# Designing a minibinder against the protease Prp

The target is the ribosomal processing cysteine protease Prp from a Clostridiales bacterium.

Target sequence: MIRVFVQYGQDGLIREFAVKGHAGHGEAGRDIVCAAVSAVAQTAVIGLTDVVGICPKMVQKDGLLHCILPDGMSEREQAMAGTVLRTMFAGLKSIKCGYPNLLSIVEREVD

Starting binder sequence: SEEEERREIRRRARLLIRGYREILEELRDNPSVDREEFRRARRALDRLARDAREDRATKEQMLRLARLFLRLVFNALERARNA

The two are predicted to dock like this:
């Protein structure tokens, strides 16, 4: 099971996400779905760093990609980062629609 | 400053290389993967790794990697679906 976690902020924008999936001992279709999820998430990170120009807090190891948006973003940076991450999430949901039993998505709102 | 930008590009490249290497390892022997696309993505990643060590990594290289890897994995996914 590939697991995706998304945390929203007070503004309704995604503030944090994580993707966890194992390489190795899966069915052939699982390997490709895991790679696709990882590629979509990596593209979003590139969008944040190279297009928006922000420096998120990052962990990348052992099949885990964890990304937390930095504090103190300008209004423009928040809007651009929000667009990048919403696009990422739309891509991940599209993958889930094709492979519902291989991908778990959990969304967390602000209380 | 120019030094701060170079250090930031190095940091970003290092994390990106680690993530894309994991993708290549997942797909290394997968029969649905187009072997020329795999080699192209691997070569681009190896070039970024080399350039990052020499402080010559660029934003353009990282964007190209995103395109190559998205093509690689989604083409493989489509082929596996149709097999």
């Amino acid at each position: 099971m590939i697991r995706v976690f998304v945390q929203y902020g007070q503004d309704g924008l995604i503030r944090e996400f994580a993707v966890k999936g194992h390489a190795g001992h899966g069915e052939a279709g699982r390997d490709i779905v895991c790679a696709a999820v990882s590629a979509v998430a990596q593209t979003a990170v590139i969008g944040l760093t190279d297009v928006v120009g922000i420096c998120p807090k990052m962990v990348q190891k052992d099949g885990l990609l964890h990304c937390i948006l930095p504090d103190g973003m300008s209004e423009r940076e928040q809007a651009m980062a929000g667009t990048v991450l919403r696009t990422m999430f739309a891509g991940l949901k599209s993958i889930k629609c094709g492979y519902p039993n291989l991908l778990s998505i959990v969304e967390r709102e602000v209380d | 400053s120019e030094e701060e930008e170079r250090r930031e590009i190095r940091r970003r490249a290092r994390l990106l290389i680690r993530g894309y290497r994991e993708i290549l390892e997942e797909l290394r022997d997968n029969p649905s993967v187009d072997r020329e696309e795999f080699r192209r993505a691997r070569r681009a990643l190896d070039r970024l790794a080399r350039d990052a060590r020499e402080d010559r990594a660029t934003k353009e290289q990282m964007l190209r990697l995103a395109r190559l890897f998205l093509r690689l994995v989604f083409n493989a996914l489509e082929r596996a679906r149709n097999a």

Nothing here was measured: every structure and every effect on binding is a computed prediction.

## Helix 1 near target C34

The first design changes E to Y at position 26, in binder helix 1, where the glutamate lies against target A23 and C34. Predicted affinity is much higher. The tyrosine rests on target C34 and A35, and its ring probably covers these small, nonpolar side chains better than a charged glutamate can. This design becomes the reference, the best so far, on which new replacements are made and judged.

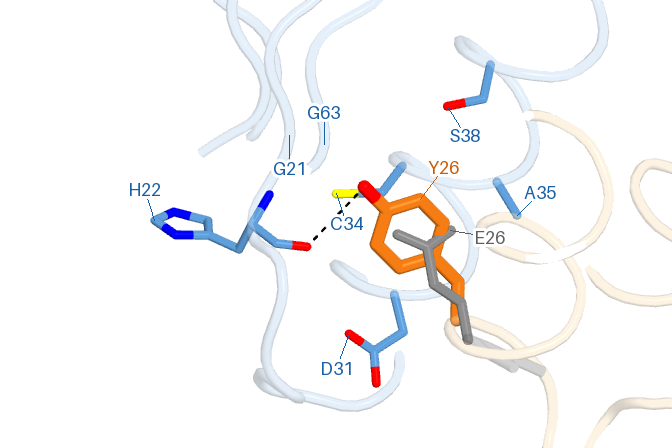
E to Y at position 26 near target H22, D31, C34 and A35, with the old side chain gray, the new one orange and target residues blue. Throughout, dashed lines are the polar contacts of just the one model drawn; some don't hold up in repeat predictions, and the text doesn't count them.

## Helix 3 and the surface of helix 1

Binder R81, near the end of helix 3, leans on target Y99. Replacing R with K at position 81 leaves predicted affinity about the same. Lysine only grazes Y99, which suggests that this contact contributes little. The reference keeps R81.

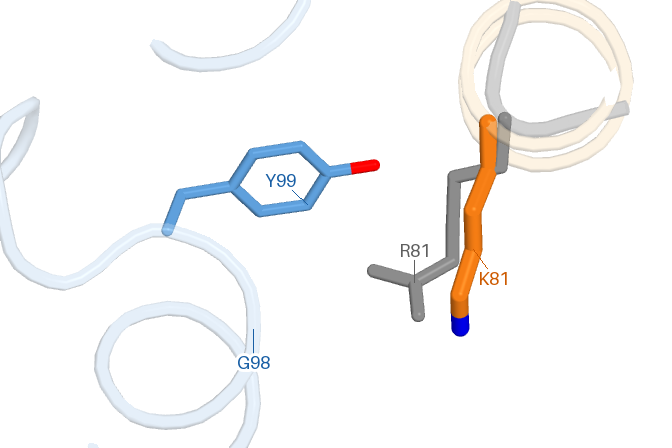
R to K at position 81, beside target G98 and Y99.

The next replacement is L to F at position 63, where the helix 3 leucine just reaches target I46. It is predicted to strengthen binding. Phenylalanine meets target I46, D50 and V51, and binder Y26 gains contact with target D31. The larger side chain probably fills space that leucine leaves open. F63 joins the reference.

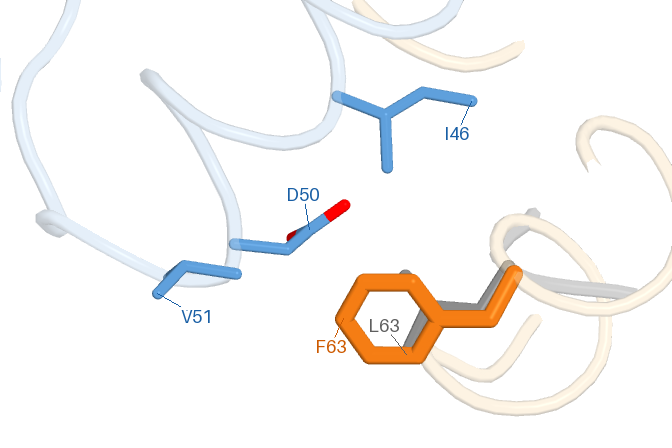
L to F at position 63, with target I46, D50 and V51.

In helix 1, binder E25 has no lasting contact with the target. With E to D at position 25, the predicted effect is neutral. Aspartate brushes target H25, while binder L15 loses contact with target M58. Shortening an acid that lies mostly outside the interface seems to matter little, and E25 stays.

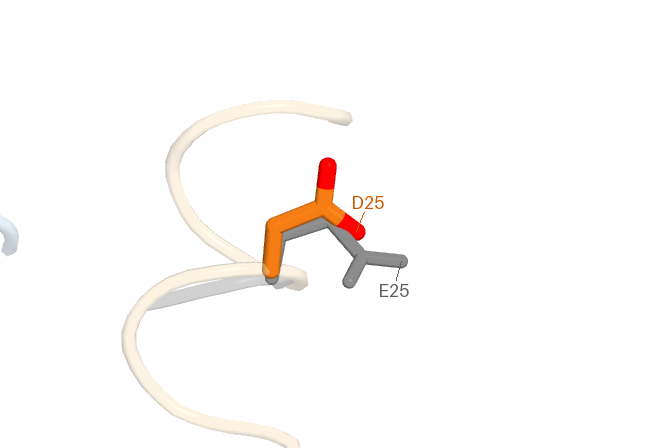
E to D at position 25, with no target residue near enough to be drawn.

## The surface around target A39, T43 and Q60

Binder A66 in helix 3 sits against target T43. Changing A to F at position 66 is predicted to diminish binding sharply. The ring reaches both T43 and I46, but binder R18 and E22 lose their hydrogen bonds to target Q60, and binder L15 trades side-chain contact with Q60 for a backbone hydrogen bond. Added bulk here may shift how helix 1 sits. The alanine is retained.

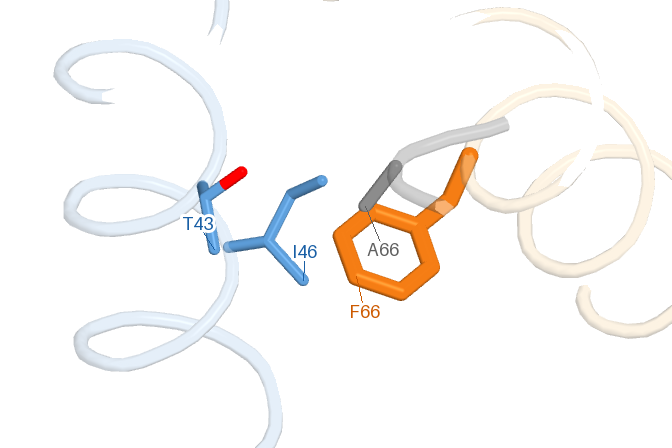
A to F at position 66, next to target T43 and I46.

The following design changes G to Y at position 19, a helix 1 glycine in faint contact with target Q42 and Q60. Predicted affinity is far lower. The binder cannot be placed reliably, so the tyrosine's contacts are unknown. A plausible explanation is that glycine allows a close approach that a large ring obstructs. G19 remains.

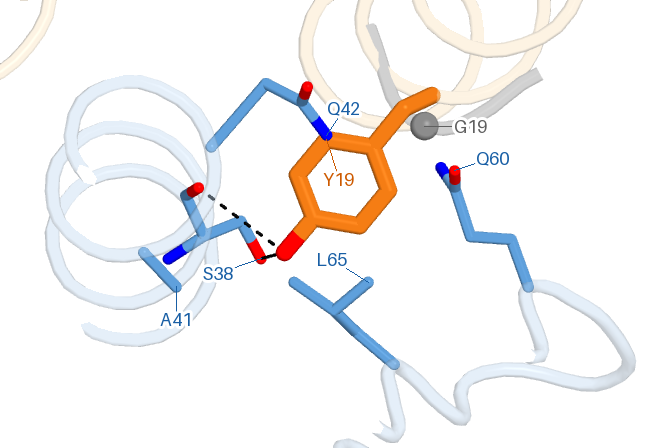
G to Y at position 19, among target S38, A41, Q42 and Q60.

Its neighbor, binder R18, lies along target Q60 and hydrogen-bonds to that residue's backbone. For R to N at position 18, the predicted effect is negative. Asparagine loses the bond and hardly reaches Q60, probably because it is too short. The reference keeps arginine.

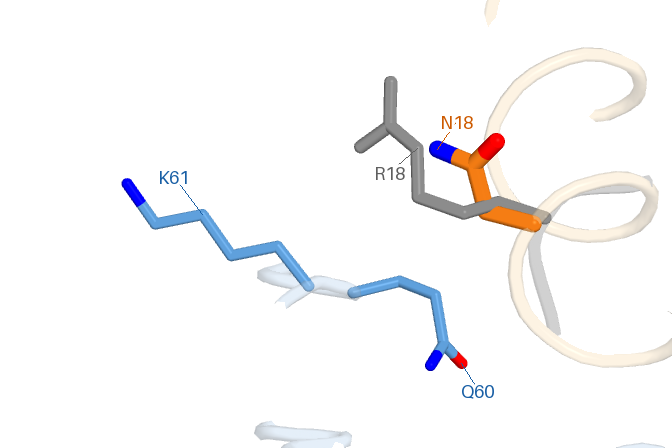
R to N at position 18, beside target Q60 and K61.

In helix 3, binder F69 makes only glancing contact with target A39. Replacing F with I at position 69 is predicted to weaken binding greatly. Isoleucine touches A39 just as lightly, so the direct contact does not explain the result. Elsewhere, binder E22 loses its hydrogen bond to target Q60, binder L15 switches to a backbone bond with Q60, and binder Y26 leaves target D31. The ring may help hold the binder's helices in position, and it is kept.

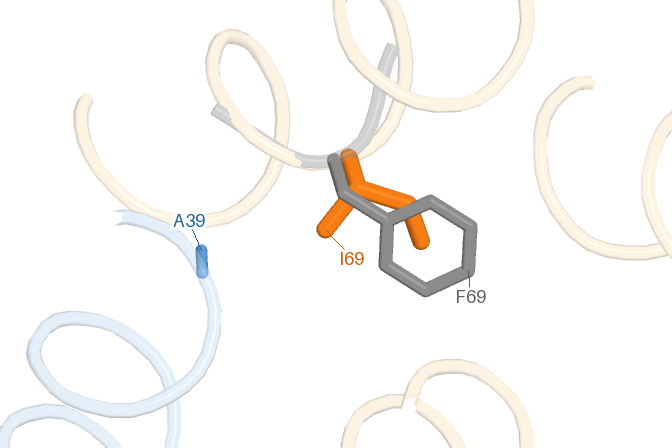
F to I at position 69, near target A39.

## Helix 3 at target Y99 and D50

Binder L77 nestles against target I32, A36 and Y99. With L to F at position 77, predicted affinity is lower. Phenylalanine meets the same residues, while binder L70 loses target V40 and binder R18 loses its bond to the target Q60 backbone. Leucine may already fill this site, so that a ring nudges the binder out of place. L77 stays.

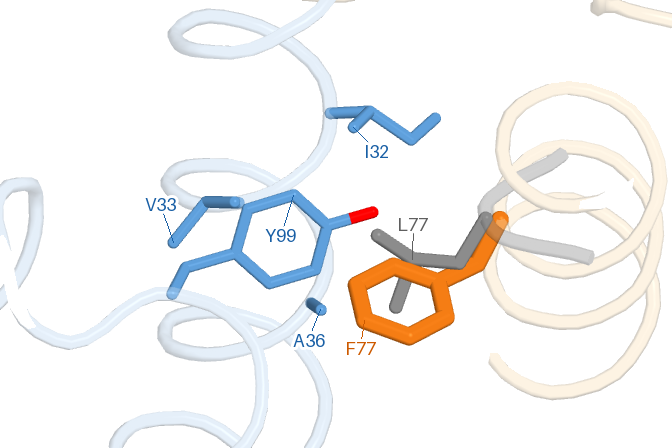
L to F at position 77, with target I32, V33, A36 and Y99.

At the other end of helix 3, binder K59 rests against target D50. Changing K to H at position 59 has no clear predicted effect. Histidine keeps the contact and adds a hydrogen bond to D50, so either polar side chain appears acceptable beside this acid. The reference retains lysine.

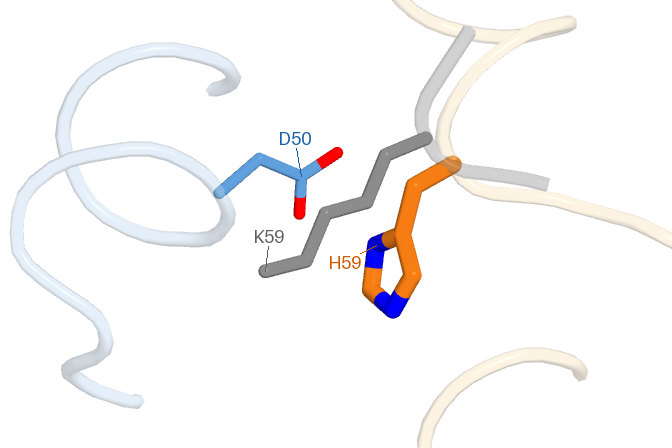
K to H at position 59, facing target D50.

Next comes F to W at position 63, where the phenylalanine contacts target I46, D50 and V51. This is predicted to boost binding. Tryptophan lies on target I46 and G47 and hydrogen-bonds to D50. Binder K59 takes over from binder R12 in forming a salt bridge with D50, binder R28 gains a hydrogen bond to target H25, and binder L15 loses contact with target Q60.

The indole probably suits this site because it combines a broad nonpolar face with an NH that can donate to the acid, which neither leucine nor phenylalanine offers. W63 is carried forward in the reference.

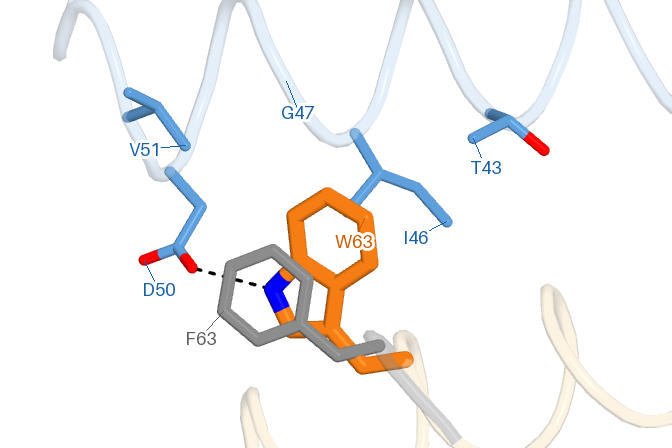
F to W at position 63, with target T43, I46, G47, D50 and V51.

## Helix 1 between target H25 and Q60

Binder R28 now hydrogen-bonds to target H25. After R to Q at position 28, predicted affinity is essentially unchanged. Glutamine makes no persistent target contact; binder M62 gains contact with target I46, and binder Y26 loses some with target H22. The bond to H25 appears dispensable, though the reference keeps R28.

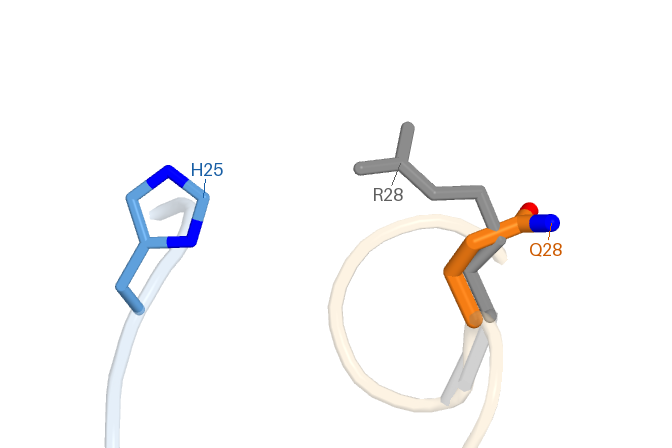
R to Q at position 28, near target H25.

In the reference, binder Y26 touches target H22, D31, C34 and A35 and hydrogen-bonds to the H22 backbone. Replacing Y with F at position 26 is predicted to weaken binding. Phenylalanine retains only C34 and A35. Because the two residues differ by just a hydroxyl, that group probably anchors the ring against the target loop carrying H22. Tyrosine stays.

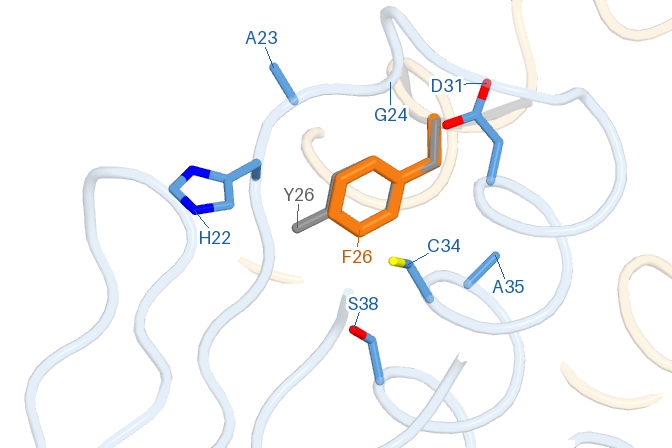
Y to F at position 26, with target H22, D31, C34 and A35.

Binder E22 hydrogen-bonds to target Q60 and to the backbone of D62 and G63. For E to D at position 22, the predicted effect is negligible. The shorter acid gives up these bonds and only skims Q60 and G63, while binder L15 regains target Q60 and binder Y26 loses some contact with target H22. The bonds may be worth little, perhaps because water can serve in their place, so their loss in other designs need not explain those outcomes. E22 is retained.

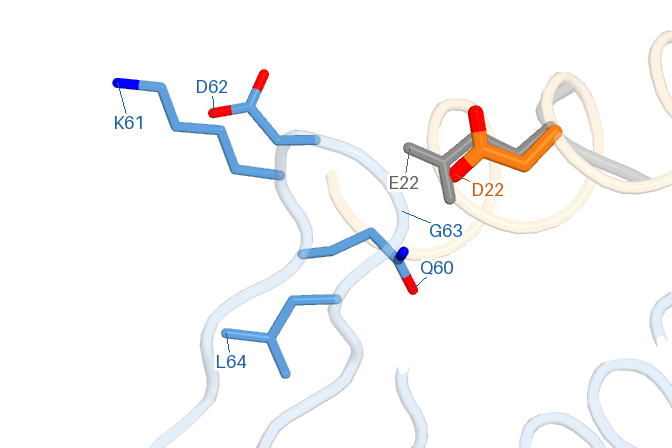
E to D at position 22, beside target Q60, D62 and G63.

## Along the target helix carrying I32 and A35

Binder I23 in helix 1 fits against target A35, S38 and A39. With I to F at position 23, predicted affinity is much lower. The ring contacts target A23, C34, A35 and S38 but leaves A39, which binder F69 now meets. Binder R18 and E22 also lose contacts around target Q60. The ring is probably too bulky for isoleucine's place and rearranges its surroundings. The reference keeps I23.

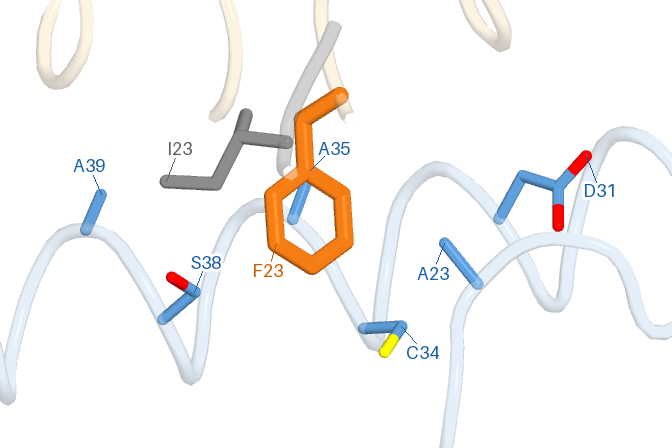
I to F at position 23, with target A23, C34, A35, S38 and A39.

In helix 3, binder A76 touches target I32. Changing A to R at position 76 is predicted to diminish binding greatly. Arginine still touches I32, but binder N30 loses that residue, binder V73 loses target A39, and binder R28 loses its bond to target H25. A long, charged side chain probably crowds this nonpolar spot. Alanine remains.

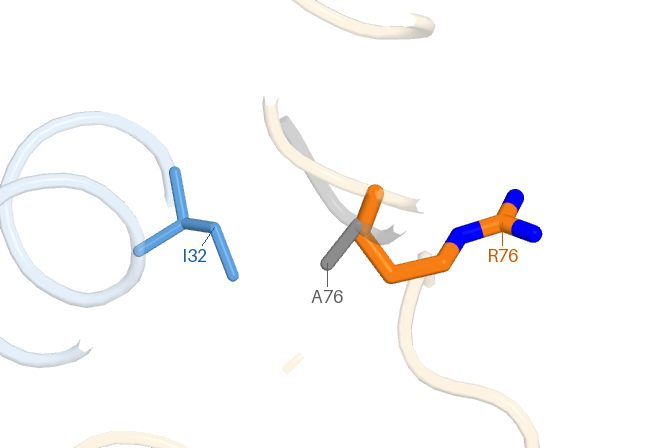
A to R at position 76, against target I32.

## What Prp asks of a binder

The best design carries E to Y at position 26 and L to W at position 63. Its predicted affinity is far higher than that of the starting binder, and its interface is modelled with confidence.

Final binder sequence: SEEEERREIRRRARLLIRGYREILEYLRDNPSVDREEFRRARRALDRLARDAREDRATKEQMWRLARLFLRLVFNALERARNA

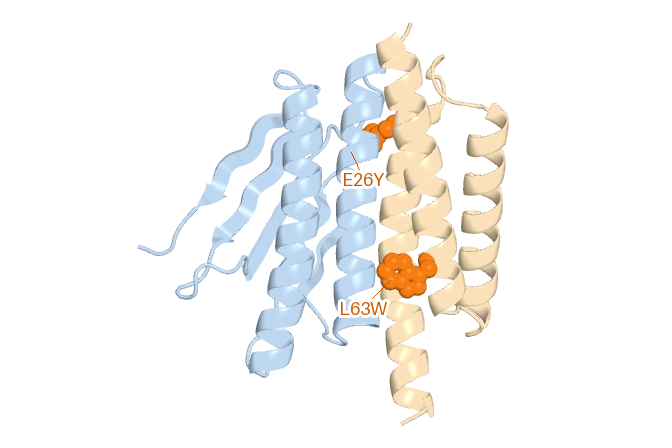
The whole final complex, with the target pale blue, the binder pale orange and the side chains that differ from the start as orange spheres.

The predictions favor a nonpolar face laid along the target helix from I32 to I46. Binder I23, L27, L70, V73, F74, A76 and L77 supply much of it, although only positions 23, 76 and 77 were varied.

Near each end of this face, they favor an aromatic residue that can also donate a hydrogen bond: tyrosine at binder position 26, covering target C34 and A35 and reaching the H22 backbone, and tryptophan at position 63, covering target I46 and G47 and reaching D50. They also prefer the long arginine at position 18, beside target Q60, and phenylalanine at position 69 despite its sparse contact.

Similar polar residues are tolerated at binder positions 22, 25, 28, 59 and 81, with no predicted gain. What the predictions disfavor is added bulk where the fit seems already close: binder G19, A66 and A76 are best left small, and I23 and L77 aliphatic.